# Minibinder substitutions against a Pseudomonadota thioesterase

Target thioesterase: MNDTLTYRGAVYPWHCDHMGHMNVMWYVGKFDEATWQLFSLLGLAPSRLRAEGAGMAAVEQRIEYRRELHAGDVLSIHSRVLELKDKSIEFRHEMRNDETGEIAAVTTLVGVHLDTLARRARAFPADIRERIDAWRAAEARE

Starting binder: GVLYWKYKKKKWYVTIQPSEYFDEPDGEPKDFVADSVQEFQQIVNKYGFSVMPPDIEDIEYDEDD

All structures and effects on binding described here are computational predictions, not measurements.

## Step 1

Introduced into this binder, V2W + Y4N + S50K + D58Q is predicted to be neutral for binding, and the parent sequence stays. Binder Lys50 adds contact with target Val24, while Trp2 keeps valine's partners. The binder gives up Tyr4's hydrogen bond to target Glu60 and Asp58's salt bridge to target Arg119, so gains and losses may cancel.

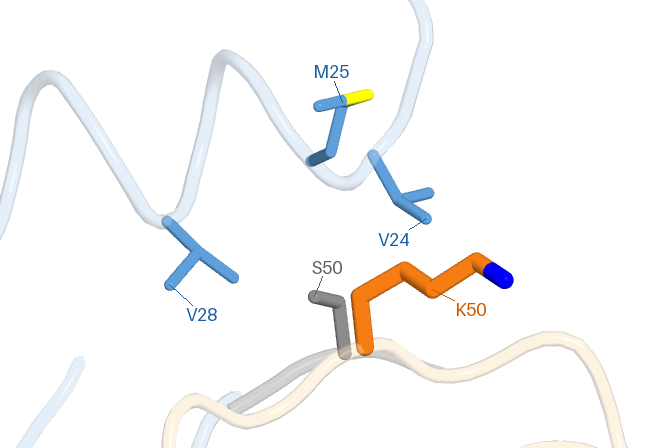
S50K beside target Val24, Met25 and Val28, with the old side chain gray, the new one orange and target residues blue. Throughout, dashed lines are the polar contacts of just the one model drawn; the text follows the consensus of the predictions, so the two can differ.

## Step 2

For the F22L + D23Y + Q41M + M52N variant, the modelled interface binds better, and this becomes the parent sequence. Binder Asp23 had no lasting contact, whereas tyrosine lies along target residues Tyr65 to Glu68, plausibly adding buried surface and removing a negative charge near Glu68. Binder residue 22 shifts from target Arg67 to Tyr65. Binder Asn52 trades methionine's packing for a hydrogen bond to target Asp32, and Met41 stays off the interface.

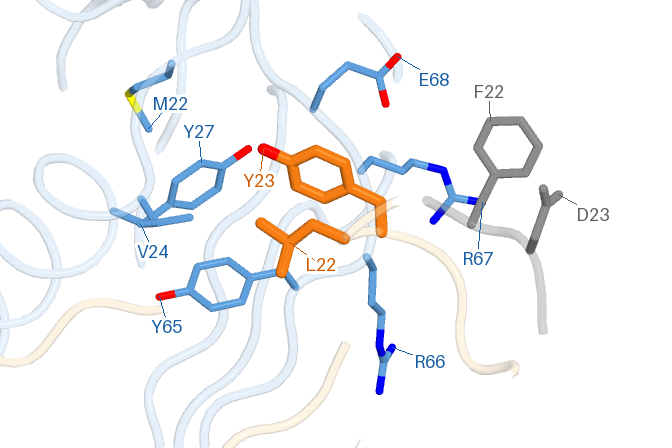
F22L and D23Y near target Tyr65 to Glu68, with the old binder overlaid on the new pose.

## Step 3

Within the binder, the V2A + F49W + E57I + E60F change greatly decreases predicted affinity and is dropped. Binder Phe60 keeps the backbone hydrogen bonds but cannot replace glutamate's salt bridge to target Arg120. Binder Ala2 scarcely reaches target Arg62 and Glu64, Ile57 loses a backbone hydrogen bond to target Arg119, and Trp49 still meets target Tyr65.

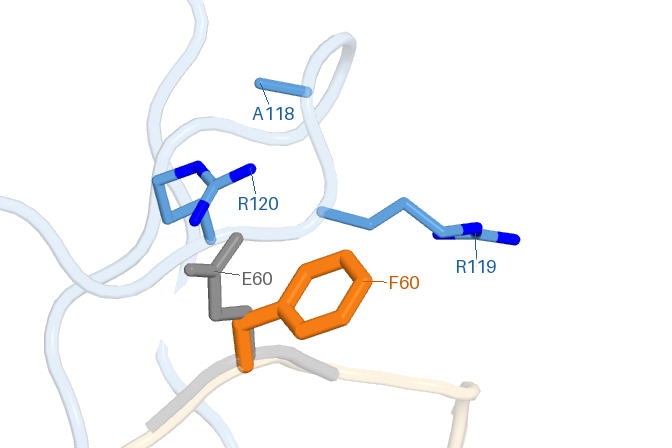
E60F beside target Ala118, Arg119 and Arg120.

## Step 4

V2E + L3A + Y23M + E57L is a predicted setback for binding and is not kept. Binder Ala3 preserves strand pairing but is too short to pack against target Ile63, and Met23 leaves the target loop that tyrosine covered. A new salt bridge from binder Glu2 to target Arg62 apparently does not compensate. Binder Leu57 only grazes target Arg119.

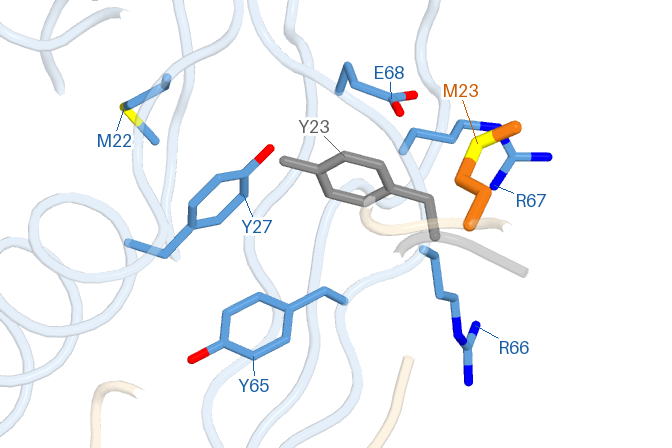
Y23M near target Tyr65 to Glu68.

## Step 5

The Y21S + Y23I + V37Y + D55N variant is expected to bind much like the parent sequence, which stays. Binder Ile23 covers the same target residues as tyrosine, suggesting that a ring is optional there. Binder Ser21 loses the hydrogen bond to target Glu68, and Tyr37 makes no lasting contact. Binder Asn55 releases target Arg119, which pairs with binder Asp58 instead.

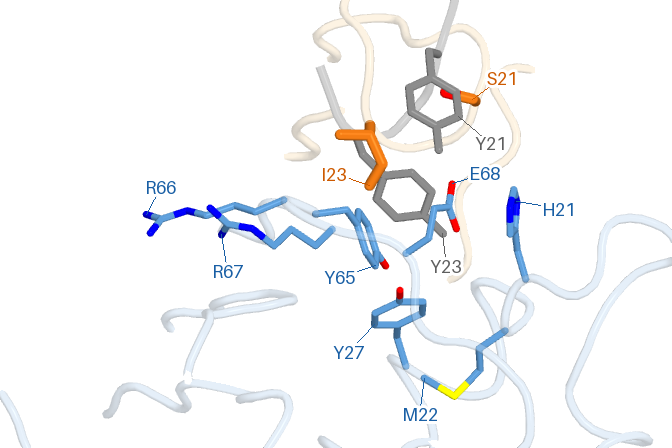
Y23I and Y21S near target Tyr65 to Glu68.

## Step 6

The G1N + W5T + Y7F + D55E change sharply lowers computed affinity and is discarded. Binder Trp5 lay across target Ala58 to Gln61 and hydrogen-bonded to Gln61 through its side chain. Threonine retains only the backbone pairing, the likeliest source of the loss. Binder Asn1 and Phe7 keep their strand hydrogen bonds, while Glu55 loses touch with target Arg119.

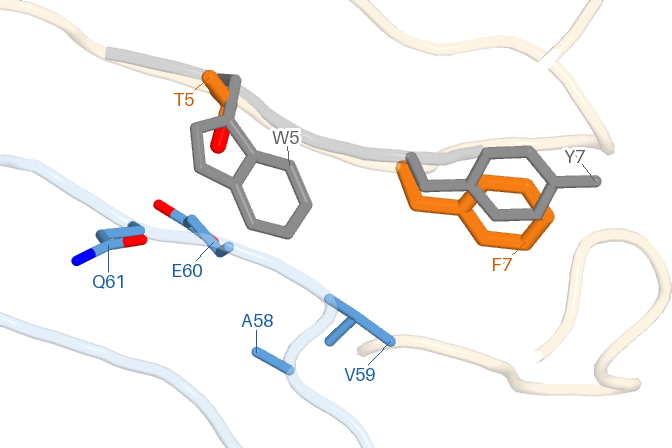
W5T and Y7F against target Ala58 to Gln61.

## Step 7

Introducing L3F + Y4Q + F49W + D55Y is a large setback for modelled binding, so the parent sequence stays. Binder Phe3 is hydrophobic yet loses leucine's packing against target Ile63, which suggests that shape matters here. Binder Gln4 moves its hydrogen bond from target Glu60 to Arg62. Binder Trp49 only brushes target Tyr65, and Tyr55 lets go of target Arg119.

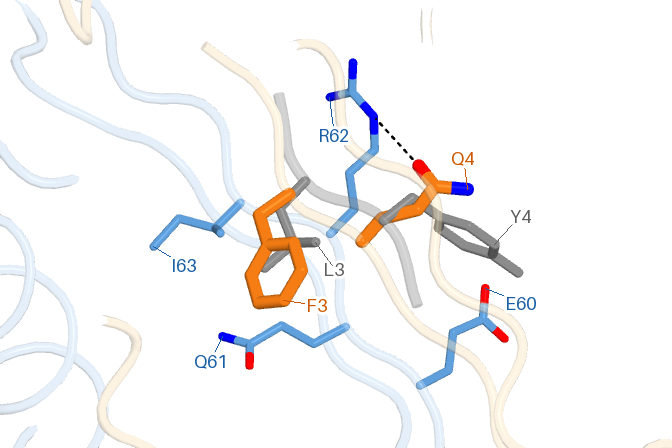
Y4Q and L3F along target Glu60 to Ile63.

## Step 8

For V2T + L3D + W5L + L22F, the predicted interface binds far worse, and the variant is dropped. Binder Asp3 puts a charge where leucine met the nonpolar target Ile63. Binder Leu5 reaches only target Gln61, covering much less than tryptophan, and Thr2 loses target Glu64. The strand's backbone pairing survives and binder Phe22 adds target Val24, but these seem insufficient.

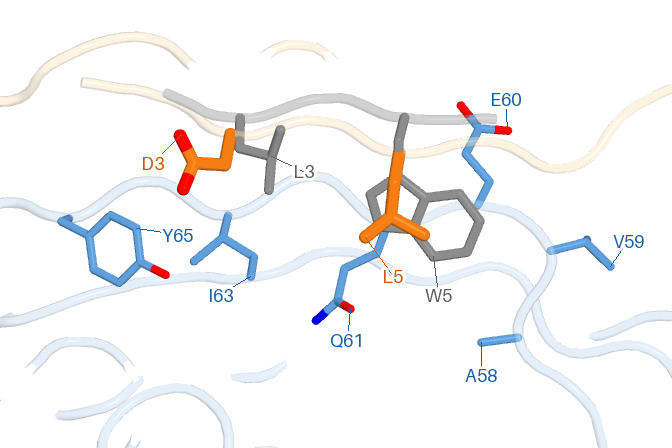
W5L and L3D beside target Ala58 to Gln61, Ile63 and Tyr65.

## Step 9

The F49W + E60F + Y61F + E63D change decreases predicted affinity and is not kept. Binder Phe60 again forfeits the salt bridge to target Arg120, and Asp63 loses a backbone hydrogen bond to target Lys85. Binder Trp49 and Phe61 retain their partners. E60F is a plausible cause, but it is only ever tried alongside F49W.

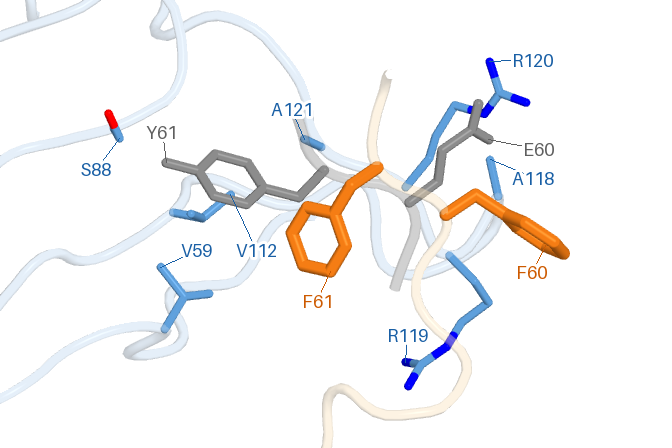
Y61F and E60F near target Val59, Val112 and Arg120.

## Step 10

Y4D + V51I + Y61H + E63D is computed to be neutral for binding, leaving the parent sequence in place. Binder His61 preserves tyrosine's ring contacts with target Val59 and Val112, and Ile51 remains peripheral. Binder Asp4 loses target Glu60 and Asp63 loses target Lys85, so neither contact appears essential.

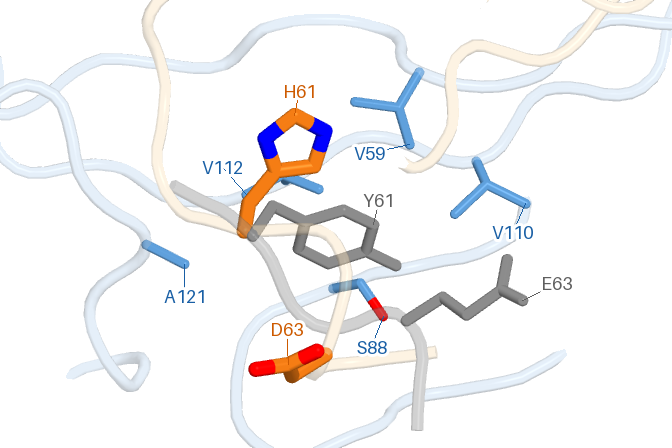
Y61H and E63D near target Val59, Ser88 and Val112.

## Step 11

The L3F + Y7L + I59N + Y61F variant is predicted to bind worse and is set aside. Polar Asn59 in the binder abandons isoleucine's contacts with target Leu114 and Arg119, and neighboring Glu60 loses its backbone bond to that arginine. Binder Phe3 again fails to pack against target Ile63, and Phe61 loses target Val112. Binder Leu7 keeps the strand pairing.

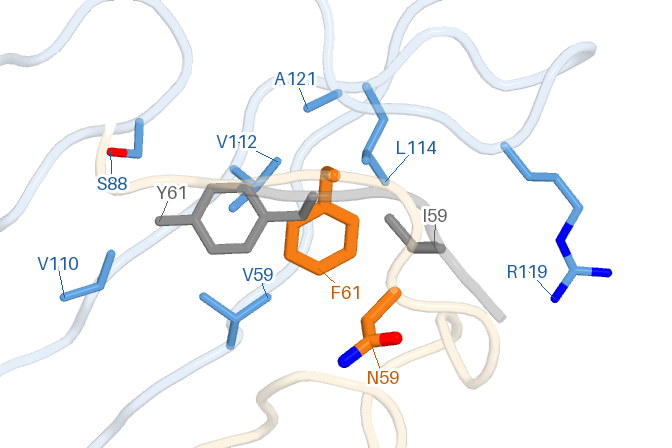
Y61F and I59N near target Val59, Val112, Leu114 and Arg119.

## Step 12

Within the binder, Y4F + D55N + I59E + D65K reduces expected affinity and is dropped. Binder Glu59, like asparagine, leaves target Leu114. Binder Lys65 reverses the charge that paired with target Lys87, and that salt bridge disappears. Binder Phe4 keeps its packing but lacks the hydroxyl to bond with target Glu60, while Asn55 releases target Arg119.

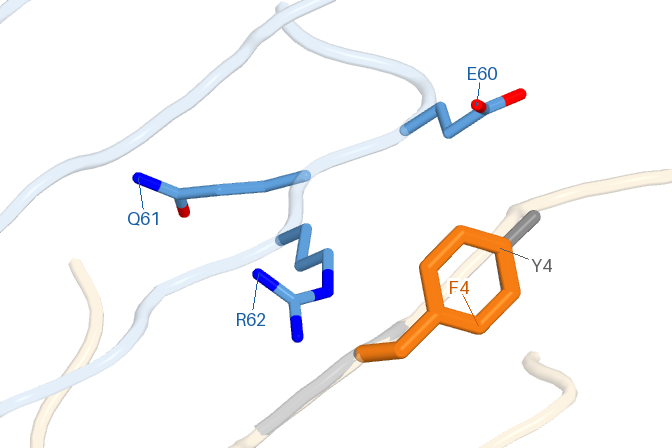
Y4F beside target Glu60, Gln61 and Arg62.

## Step 13

L3T + Y21W + G48F + D55W is a major predicted setback for binding and is discarded. Binder Trp55 leaves target Arg119 for a largely hydrophobic site including Phe39, Phe91 and Leu109. Binder Trp21 and Phe48 also gain contacts. However, binder Thr3 loses the packing against target Ile63, Trp5 loses a hydrogen bond to target Gln61, and Tyr23 partly disengages. The new contacts may come at the expense of the existing fit.

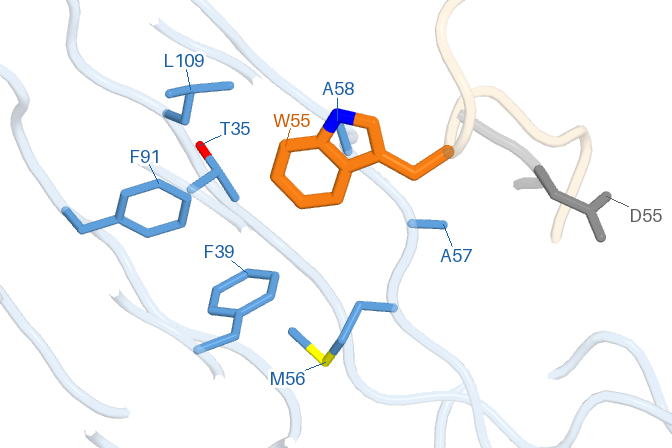
D55W among target Phe39, Met56, Phe91 and Leu109, with the old binder overlaid on the new pose.

## Step 14

For the V2I + Y7W + P54E + Y61W variant, the modelled interface binds better, making it the new parent sequence. The larger ring of binder Trp61 keeps target Val59 and Val112 and also reaches Ser88 and Ala121. Binder Glu54, where proline made only glancing contact, rests against target Ala57 and hydrogen-bonds to the Ala58 backbone. Binder Ile2 and Trp7 preserve the earlier contacts. No substitution can be credited alone.

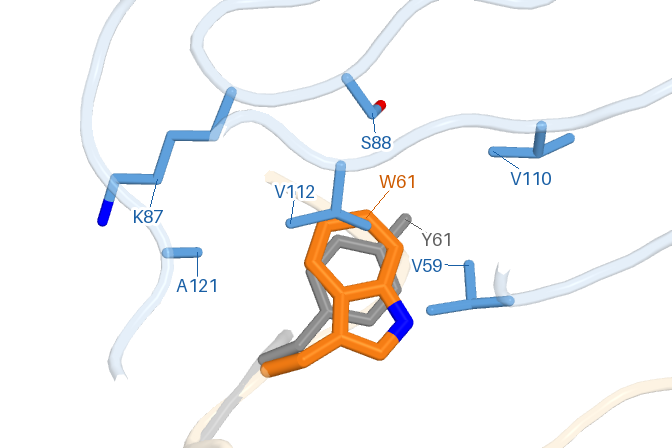
Y61W among target Val59, Ser88, Val112 and Ala121.

## Step 15

The L3Q + D55Q + I56V + E63D change greatly decreases computed affinity and is not kept. Binder Gln3 loses the packing against target Ile63, as every replacement for leucine has. The shorter binder Val56 no longer reaches target Val59, and Gln55 loses the backbone bond to target Arg119. Binder Asp63 avoids a like-charge approach to target Glu60, apparently without making up the difference.

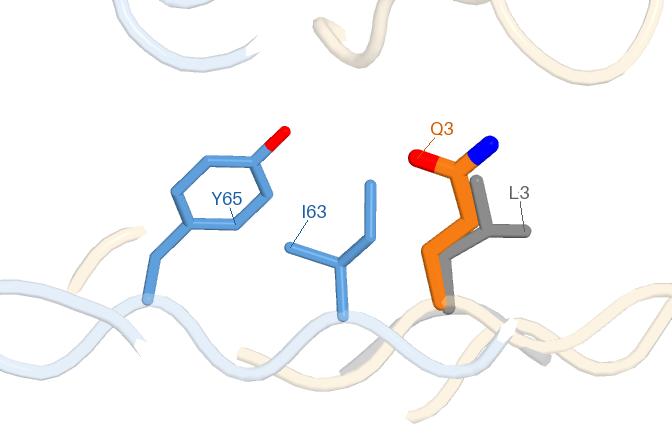
L3Q beside target Ile63 and Tyr65.

## Step 16

Introduced into this binder, W7F + Y23T + S50Y + D55N is predicted to be neutral, and the parent sequence stays. Binder Thr23 still covers target Tyr65 to Glu68 and adds a hydrogen bond to Glu68. Binder Phe7 and Asn55 preserve their backbone bonds, which may explain the tolerance. Binder Tyr50 extends to target Val28 with no evident net gain.

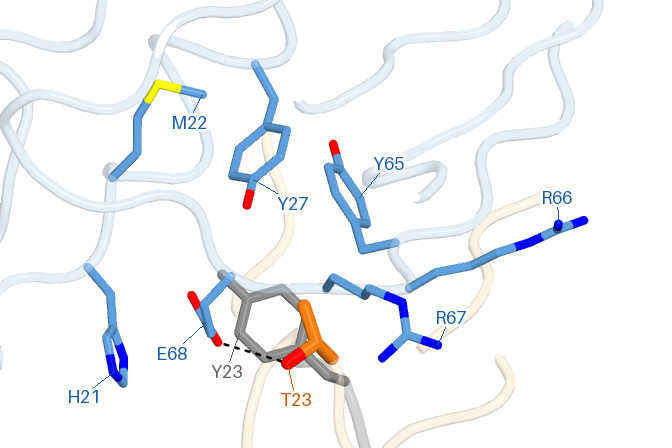
Y23T along target Tyr65 to Glu68.

## Step 17

The S36T + S50Y + E54P + W61Y variant is expected to bind about the same and is not adopted. Binder Pro54 gives up the hydrogen bond to target Ala58, and Tyr61 loses target Ser88. Binder Tyr50 exchanges target Val24 for Val28, Thr36 stays off the interface, and Asp55 regains its salt bridge to target Arg119. Undoing half of step 14 costs little here, so the contacts leave that gain partly unexplained.

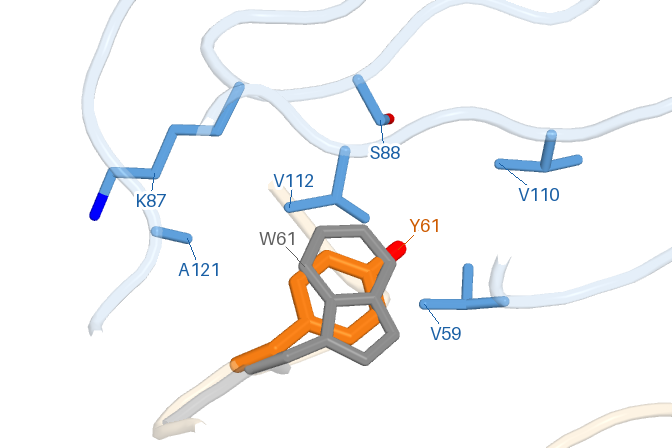
W61Y among target Val59, Ser88, Val112 and Ala121.

## Step 18

The Y23E + P53V + I59L + W61Y change lowers predicted affinity and is dropped. Binder Glu23 loses the loop packing and sits near target Glu68, where like charges probably repel. Binder Leu59 keeps target Leu114 but shifts from Arg119 to Arg120, and Val53 makes no lasting contact. W61Y was tolerated in step 17, making it a less likely cause.

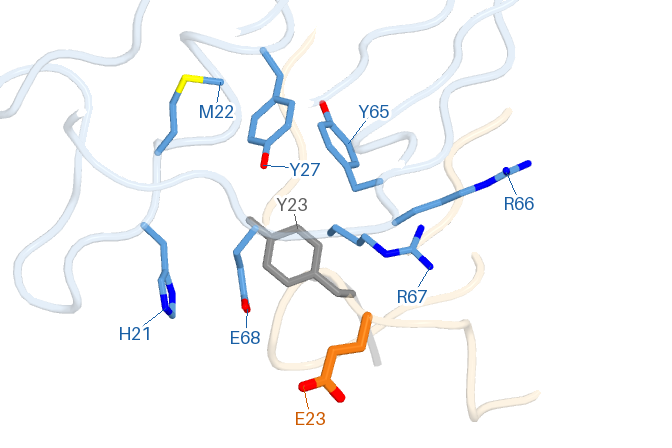
Y23E near target Tyr65 to Glu68.

## Best design and interface preferences

The best design comes from step 14 and carries V2I + Y7W + F22L + D23Y + Q41M + M52N + P54E + Y61W. Its interface is confidently modelled, and it is predicted to bind better than the starting binder.

Final binder: GILYWKWKKKKWYVTIQPSEYLYEPDGEPKDFVADSVQEFMQIVNKYGFSVNPEDIEDIEWDEDD

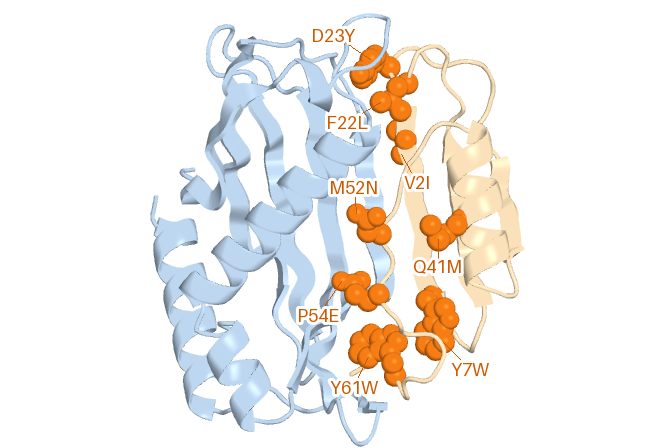
The final complex, with the target pale blue, the binder pale orange and side chains that differ from the start as orange spheres.

The predictions favor a binder whose first strand pairs with target Val59 to Tyr65, with Leu3 against target Ile63 and Trp5 across target Ala58 to Gln61. Every variant replacing either residue fares worse despite keeping its backbone pairing, although substitutions always come in groups. Binder positions 4 and 7 are more forgiving.

Along target Tyr65 to Glu68, the predictions favor an uncharged side chain at binder position 23 that stays against the loop, as tyrosine, isoleucine and threonine do. Methionine and acidic residues appear less suitable.

In the binder's tail, they favor Ile59 against target Leu114 and a ring at position 61 over target Val59 and Val112. Acidic residues suit the nearby basic surface, with binder Asp58 near target Arg119, Glu60 near target Arg120 and Asp65 near target Lys87. They disfavor polar residues at binder position 59, reversing the charge at 65, and adding bulk at the expense of the strand's side-chain contacts.